Substitutions in a nanobody against a Rhizobacter DUF3297 family protein

The target was a DUF3297 family protein from Rhizobacter sp., possibly a single domain of it: MNEAKQAPDMPDRLSVDPRSPHHDAAVFEHEIGIRLNGKERFDVEEYCISEGWVKVPAGRALDRKGQPLTIKLKGKVEAFYR

The starting nanobody, numbered sequentially along its chain, was: QVQLQESGGGLVQAGGSLRLSCAASGRTYSIKENGWFRQAPGKEREFVAAISSNGGSTNYADSVKGRFTISRDNAKNTVYLQMNSLKPEDTAVYYCAAKGYFRPRGEFDYWGQGTQVTVSS

Modelled complex:
């Protein structure tokens, strides 16, 4: 049961990583779903509605800084409170 | 993408205590909630306890309230289940579980292999 607070406006961009400037703990007090091109995805780590992408894991690959790699999937992004 | 490994199970007398540990590795920043579940022979897996990744919210099955405590140590990426006042009915394989940020309530994505807890009378 969530209750304490009215949900904020859904942000245009949101990341699950607490180190990201796009992480928003108040939004995450609510349960959120993400669709890409009408299909719900459960592996999203960041999205941007206006730019039309989600970032998802890219398996075991690491980026040049040694961090887990993500890939952008382009498309129509919808974010919603459940 | 997240791996979970339980430890700390074993044989214990009724009235005794055990502490289970669940070490997480991989993309641990993507975990919103951790949980413990258990499954006794011939029964369905049942919820035991859950804790949010920031530690601010806990939830317990009625059958364990007051006896079990879930906790976490984020520096070690480890979740604990302290089980006190154990009863024979607590005998089960205990599973650690983790849930990502965009899942419906109650749907855990990642599971450990389980650790046996046996409580003798």
């Amino acid at each position: 049961m969530n209750e304490a607070k009215q949900a904020p406006d859904m942000p245009d961009r949101l990341s699950v990583d607490p180190r990201s400037p796009h992480h928003d703990a108040a939004v995450f007090e609510h349960e959120i779903g993400i669709r890409l091109n009408g299909k719900e995805r459960f592996d999203v780590e960041e999205y941007c509605i206006s730019e039309g992408w989600v970032k998802v894991p890219a398996g075991r690959a690491l980026d040049r800084k040694g961090q887990p790699l993500t890939i952008k999937l382009k498309g129509k992004v919808e974010a919603f409170y459940r | 993408q997240v791996q979970l490994q339980e430890s700390g199970g074993g044989l214990v007398q009724a009235g005794g205590s055990l502490r289970l540990s669940c070490a997480a590795s991989g993309r641990t920043y993507s975990i919103k909630e951790n949980g413990w579940f258990r499954q006794a022979p011939g029964k369905e897996r049942e919820f035991v306890a859950a804790i949010s990744s920031n530690g601010g919210s806990t939830n317990y099955a009625d059958s364990v309230k007051g006896r079990f405590t879930i906790s976490r140590d984020n520096a070690k990426n480890t979740v604990y289940l302290q089980m006190n006042s154990l009863k024979p009915e607590d005998t089960a394989v205990y599973y650690c579980a983790a849930k990502g940020y965009f899942r419906p309530r109650g749907e855990f994505d990642y599971w450990g292999q389980g650790t046996q807890v046996t409580v003798s009378s």

The structures and binding effects described here, however plausible, were computed and not measured.

The first variant changed Tyr101 to His, Phe102 to Tyr and Arg105 to His in the nanobody's CDR3 loop. Tyr101 had rested on target Val16 and Phe28, Phe102 had sat among target Val16, Phe28, Ile32, Ile34 and Val44, and Arg105 had formed a salt bridge with target Glu31. The variant ranked worse than the starting design, which remained the current lead. His101 and Tyr102 kept the old packing, and Tyr102 added target Phe42, but His105 only grazed Glu31. The lost charge pair or a hydroxyl in greasy surroundings may have been costly.

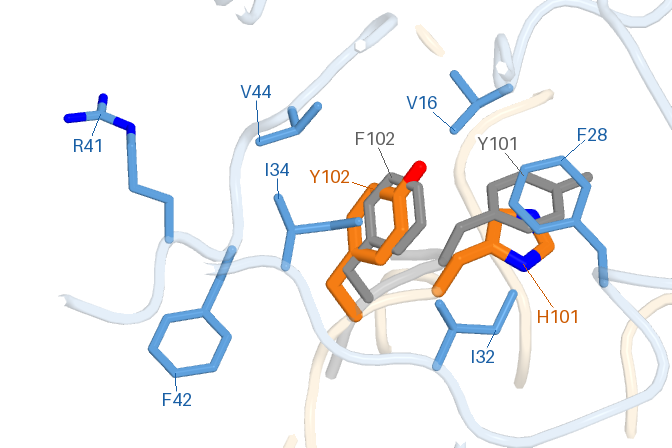
Phe102 to Tyr and Tyr101 to His near target Val16, Phe28, Ile32 and Ile34, with old side chains in gray, new ones in orange and target residues in blue. Here and below, any dashes link polar atoms that lie close in one sampled model; the text counts only contacts that most of the models share.

The second variant combined Arg27 to Glu in CDR1 with Tyr101 to Ile. Arg27 had paired with target Glu45 and lain against target Pro57 and Pro68, while Tyr101 had covered target Val16 and Phe28. Predicted affinity fell sharply, and both substitutions were dropped. No reliable binding pose emerged. Repulsion between the new glutamate and Glu45 was a plausible cause, although Ile101 may have contributed.

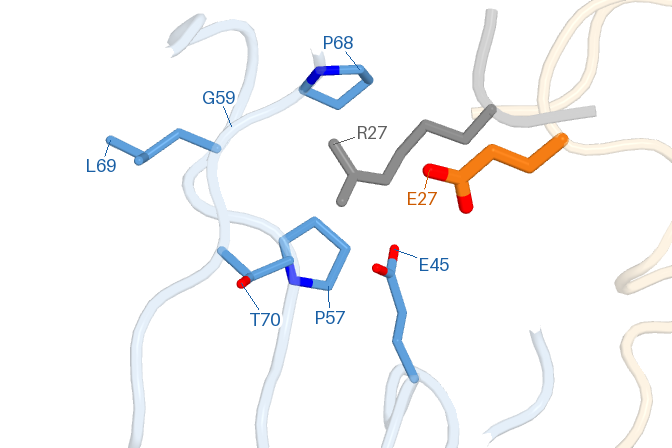
Arg27 to Glu beside target Glu45, Pro57 and Pro68.

Next came Phe102 to Trp alone. Besides occupying its hydrophobic site, Phe102 had made a backbone hydrogen bond to target Arg82. This variant ranked far better and became the current lead. Trp102 kept that bond and gave up target Phe28, but now also reached target Gly33, Phe42 and Tyr47 and hydrogen bonded to the backbone of target Val44. The larger indole probably filled the site more completely, while its ring NH offered a donor that phenylalanine lacks.

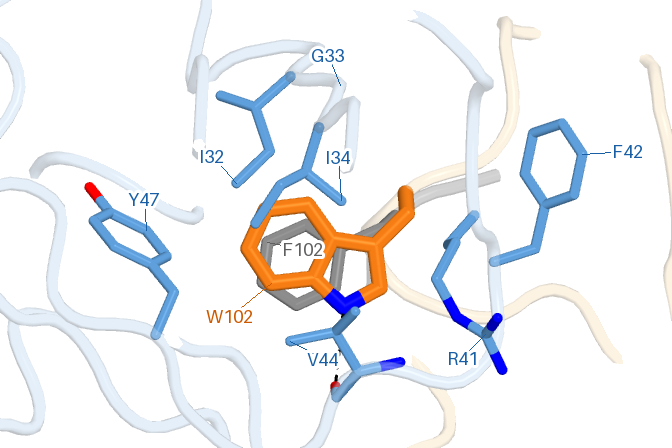
Phe102 to Trp among target Ile32, Gly33, Ile34, Phe42, Val44 and Tyr47.

With Trp102 in place, a variant changed Arg27 to Lys, Tyr29 to His and Tyr101 to Leu. In the current lead, Arg27 also bonded to the backbone of target Leu69, and Tyr101 still lay on target Val16 and Phe28. Tyr29, in CDR1, spanned target Val16, Asp17, Pro18, Glu45 and Pro68 and hydrogen bonded to Glu45. The predicted effect was negative, so the current lead stood. Lys27 retained the Glu45 salt bridge but lost Pro57 and Leu69, Leu101 kept its neighbors, and His29 touched only Pro18. The thinner CDR1 packing offered a likely explanation.

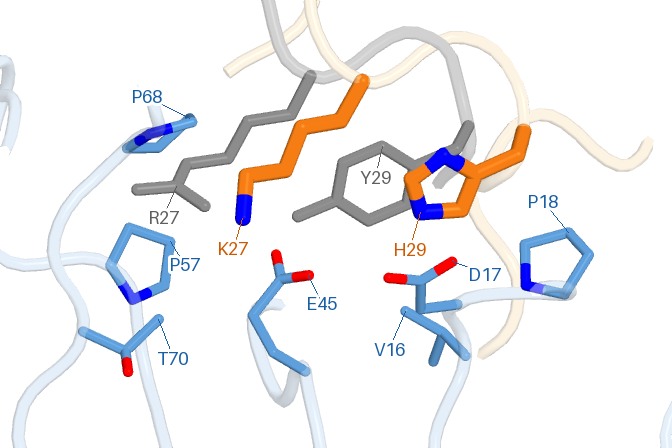
Arg27 to Lys and Tyr29 to His near target Pro18, Glu45, Pro57 and Pro68.

Another variant changed Lys32 to His in CDR1, along with Arg103 to Ser and Arg105 to Gly in CDR3. Lys32 had bonded to the backbone of target Phe28 and His30 and paired with target Glu31. Arg103 had leaned on target Phe42, and Arg105 had made a backbone hydrogen bond to Glu31. The result was expected to be a much weaker binder and was set aside. It could not be placed on the target with confidence. Removing so much positive charge, particularly around Glu31, may have undermined this side of the interface.

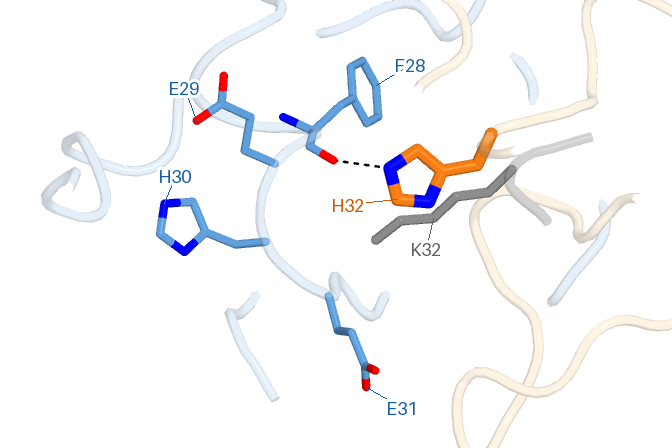
Lys32 to His beside target Phe28, Glu29, His30 and Glu31.

Tyr29 to Gly was then paired with Arg105 to Lys. Tyr29 had covered the target surface from Val16 to Glu45 and Pro68, and Arg105 had contacted target Glu31. This variant ranked far worse than the current lead and was discarded. Lys105 still lay against Glu31, but Gly29 merely brushed Val16, and Trp102 lost touch with target Gly33. Having no side chain, glycine could replace neither the ring's packing nor its hydrogen bond, and it may also have loosened the loop.

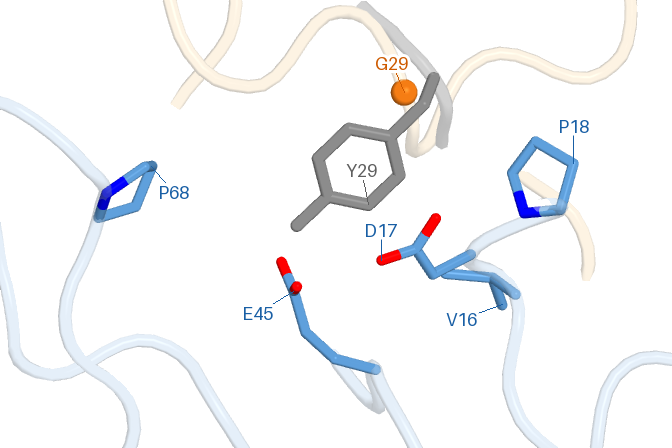
Tyr29 to Gly near target Val16, Asp17, Pro18, Glu45 and Pro68.

The next substitution was Tyr101 to Trp, at the position resting on target Val16 and Phe28. Predicted affinity fell, and the current lead kept its tyrosine. Trp101 touched the same residues, so the larger ring had found no new partner, but the contacts did not explain the decline.

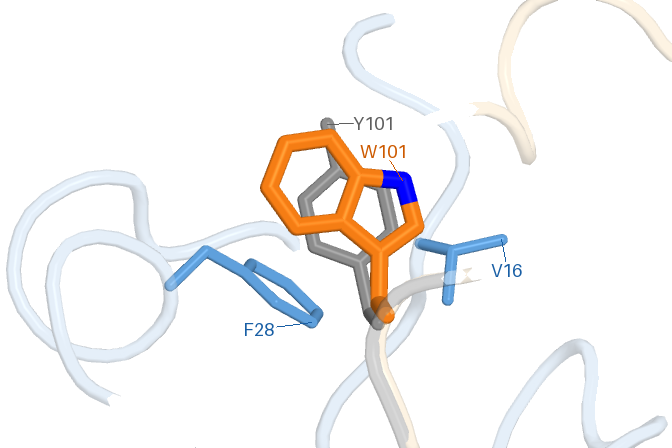
Tyr101 to Trp against target Val16 and Phe28.

Arg27 to Tyr was tried together with Arg105 to Lys. Arg27 had engaged target Glu45, Pro57, Pro68 and Leu69, and Arg105 had bonded to target Glu31. The variant ranked about level with the current lead and was not adopted. Tyr27 lost the salt bridge but kept both prolines, reached target Leu62 and hydrogen bonded to the backbone of target Gly59, while Lys105 rested on Glu31. Aromatic packing apparently could stand in for the charge pair at position 27. The tolerance of Lys105 here also pointed to Gly29 as the main liability in the earlier pairing.

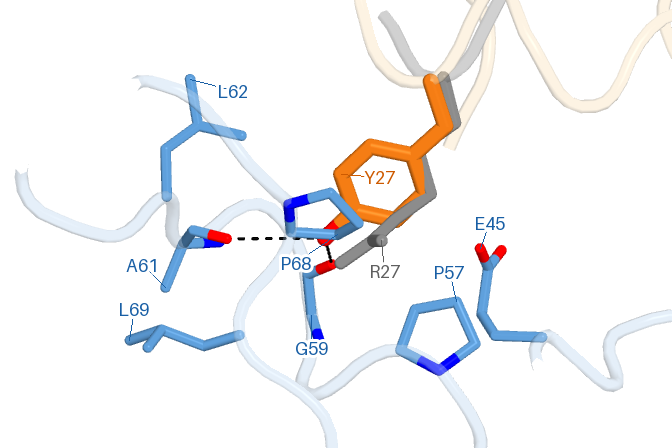
Arg27 to Tyr near target Glu45, Pro57, Gly59, Leu62 and Pro68.

A further variant changed Arg27 to Glu, Tyr29 to Leu and Asp109 to Ser. Arg27 and Tyr29 had both bonded to target Glu45, whereas Asp109, in CDR3, had only skimmed target Phe42. The predicted effect was strongly negative, and nothing was carried forward. As with the previous Glu27 variant, no dependable pose was found. Glu45 would have lost both polar partners and gained a like-charged neighbor, a plausible though unseparated cause.

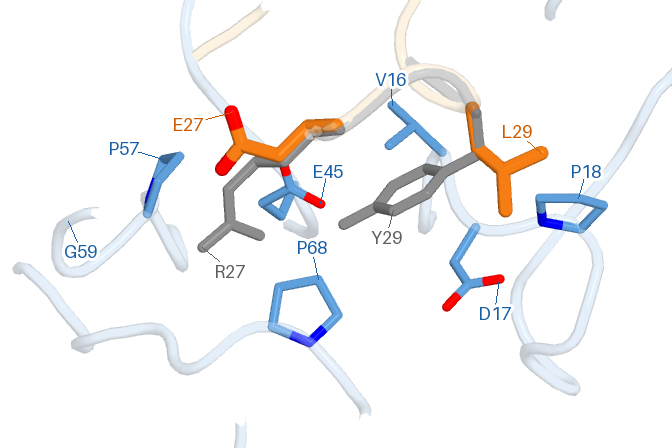
Tyr29 to Leu and Arg27 to Glu, overlaid on the earlier design's pose, near target Val16, Pro18, Glu45 and Pro57.

Tyr29 to Lys was next combined with Tyr101 to Leu. Both tyrosines had touched target Val16, with Tyr29 extending to target Glu45 and Tyr101 to target Phe28. The variant was expected to bind much more weakly, leaving the current lead unchanged. Leu101 preserved its contacts, but Lys29 made only glancing contact with target Pro18 and formed no salt bridge with the nearby acids. Position 29 seemed to need a broad ring more than a positive charge.

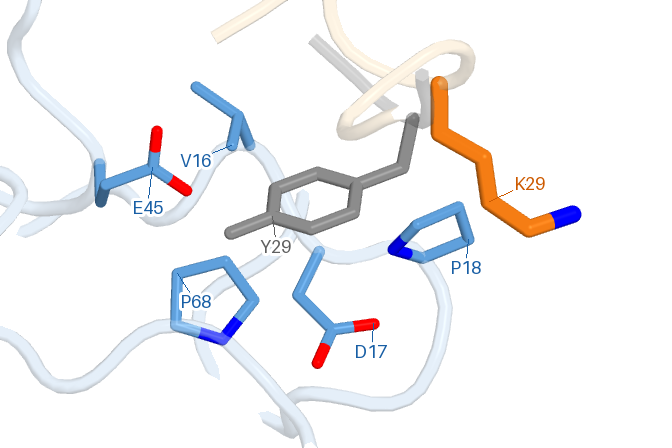
Tyr29 to Lys near target Val16, Asp17, Pro18 and Glu45.

Lys32 to Arg was tested alone. The lysine had linked the backbone of target Phe28 and His30 with the carboxylate of target Glu31. The variant ranked worse, and lysine was retained. Arg32 bonded to the backbone of target Phe28 and Glu29 instead and no longer paired with Glu31, and the nanobody's Lys99 lost its own salt bridge to Glu31. Although charge was conserved, the bulkier guanidinium probably fitted this network less well than a compact amine.

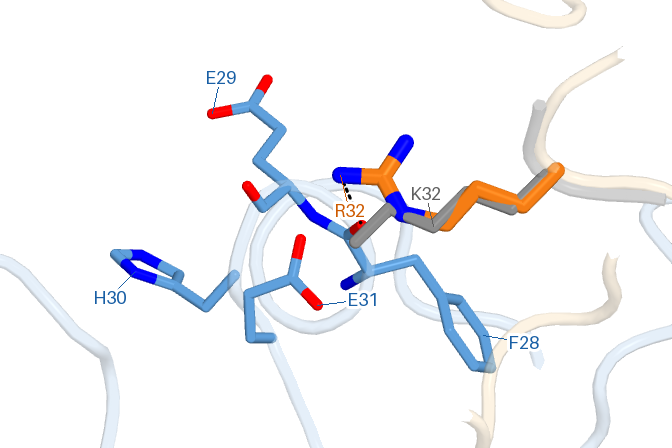
Lys32 to Arg beside target Phe28, Glu29, His30 and Glu31.

The following variant joined Lys99 to Arg with Tyr101 to Trp, both in CDR3. Lys99 had paired with target Glu31, and Tyr101 had lain on target Val16 and Phe28. Predicted affinity rose, making this the current lead. Both new residues kept the same partners. Because Trp101 alone had ranked worse, the gain probably came from Arg99 or from the combination. Arginine can engage a carboxylate through both of its terminal nitrogens, but the contacts themselves revealed no difference.

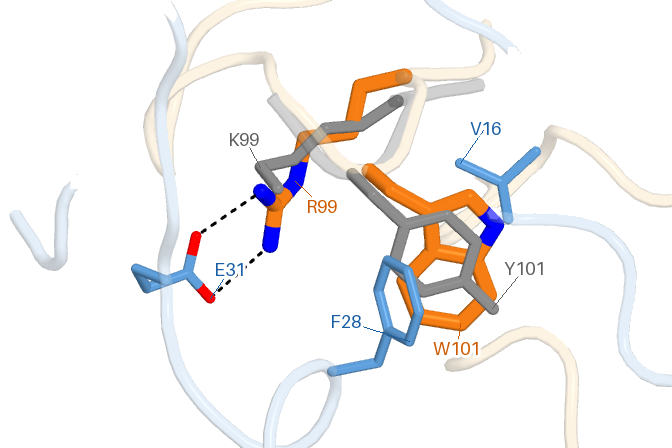
Tyr101 to Trp and Lys99 to Arg with target Val16, Phe28 and Glu31.

On that background, a variant changed Lys32 to Val, Trp102 to Phe and Pro104 to Glu. Lys32 had bonded to target Phe28, His30 and Glu31, Trp102 had filled the hydrophobic site, and Pro104, in CDR3, had rested on target Arg82. It ranked far worse and was rejected. Its position on the target was uncertain. Undoing the favorable Trp102 substitution was probably costly, and valine could not supply the lysine's polar bonds. The part played by Glu104 remained unknown.

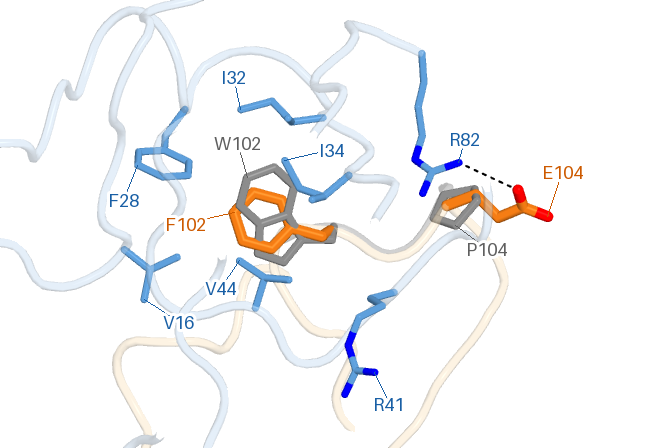
Trp102 to Phe and Pro104 to Glu near target Ile32, Ile34, Val44 and Arg82.

Ser30 to Thr and Asn34 to Thr in CDR1 were then combined with Phe108 to Tyr in CDR3. None of the original residues had made lasting contact with the target. This variant was expected to be a stronger binder and became the current lead. Thr30 now packed against target Glu45, while Thr34 and Tyr108 still had no persistent target partner. Nearby, Arg27 regained its bond to the backbone of target Leu69, and Tyr29 lost target Pro68. The added methyl group at position 30 may have helped, as may subtle changes in loop shape, but no substitution could be credited individually.

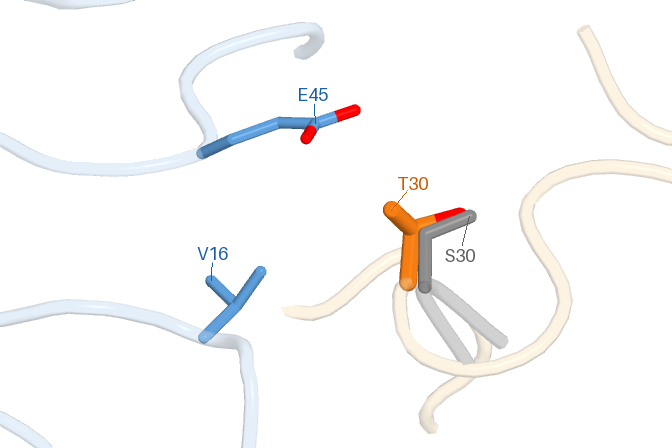
Ser30 to Thr near target Val16 and Glu45.

Arg103 to Lys came next, at the position leaning on target Phe42. Predicted affinity was essentially unchanged, and the current lead kept arginine. Lys103 packed on the same ring, suggesting that either long, basic side chain could serve there.

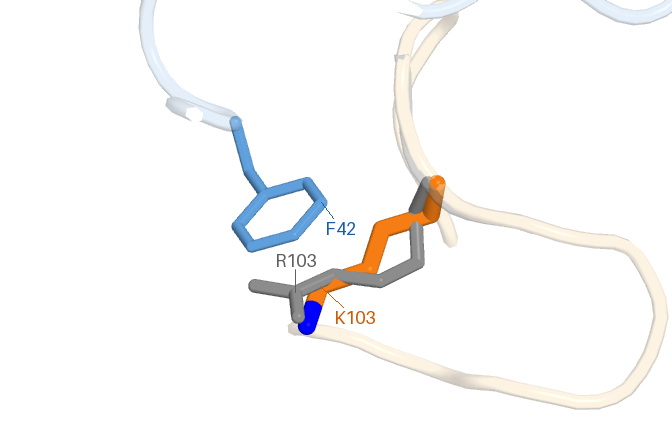
Arg103 to Lys against target Phe42.

Arg103 to Lys was also tried with Arg99 to Trp. Arg103 had touched target Phe42, and Arg99 had formed a salt bridge with target Glu31. The predicted effect was strongly negative, so the current lead was kept. No trustworthy pose was obtained. Since Lys103 alone had been neutral, the likely cause was Trp99, which put a bulky, uncharged ring where Glu31 had had a positive partner.

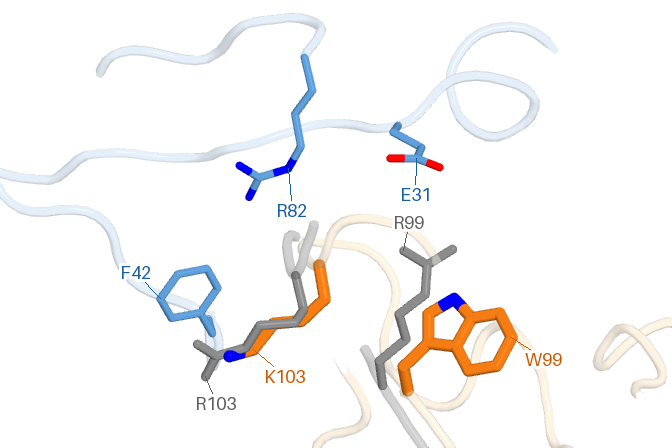
Arg103 to Lys and Arg99 to Trp near target Glu31, Phe42 and Arg82.

The best design overall carried Ser30 to Thr, Asn34 to Thr, Lys99 to Arg, Tyr101 to Trp, Phe102 to Trp and Phe108 to Tyr. It ranked far better than the starting nanobody, and its interface was predicted with confidence.

Its sequence was: QVQLQESGGGLVQAGGSLRLSCAASGRTYTIKETGWFRQAPGKEREFVAAISSNGGSTNYADSVKGRFTISRDNAKNTVYLQMNSLKPEDTAVYYCAARGWWRPRGEYDYWGQGTQVTVSS

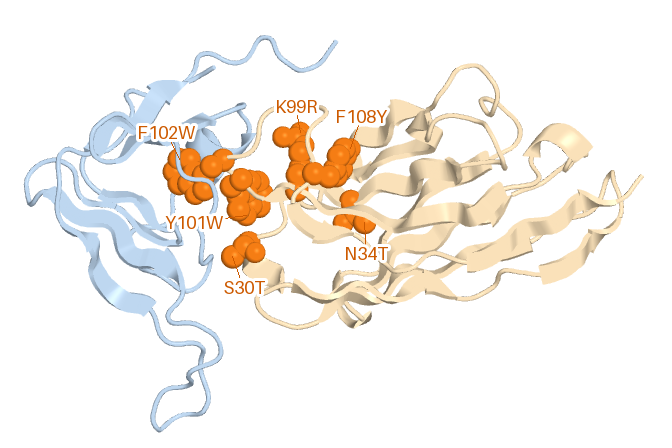
The whole final complex, with the target in pale blue, the nanobody in pale orange and side chains that differ from the start as orange spheres.

For this target, the predictions favored above all a tryptophan at nanobody position 102, packed among target Val16, Ile32, Ile34, Phe42, Val44 and Tyr47 and hydrogen bonded to the Val44 backbone. They favored positive charge around target Glu31, with lysine at nanobody position 32, arginine at 99 and arginine or lysine at 105. Near target Glu45 and the neighboring prolines, they favored tyrosine at nanobody position 29 and arginine or tyrosine at 27. Position 103 accepted either arginine or lysine against target Phe42. Trp101, lying on target Val16 and Phe28, was favored only in company with Arg99, and Thr30, Thr34 and Tyr108 only as a set. The predictions argued against glutamate at position 27, replacing Tyr29, substituting even arginine for Lys32, and stripping Glu31 of its positive partners.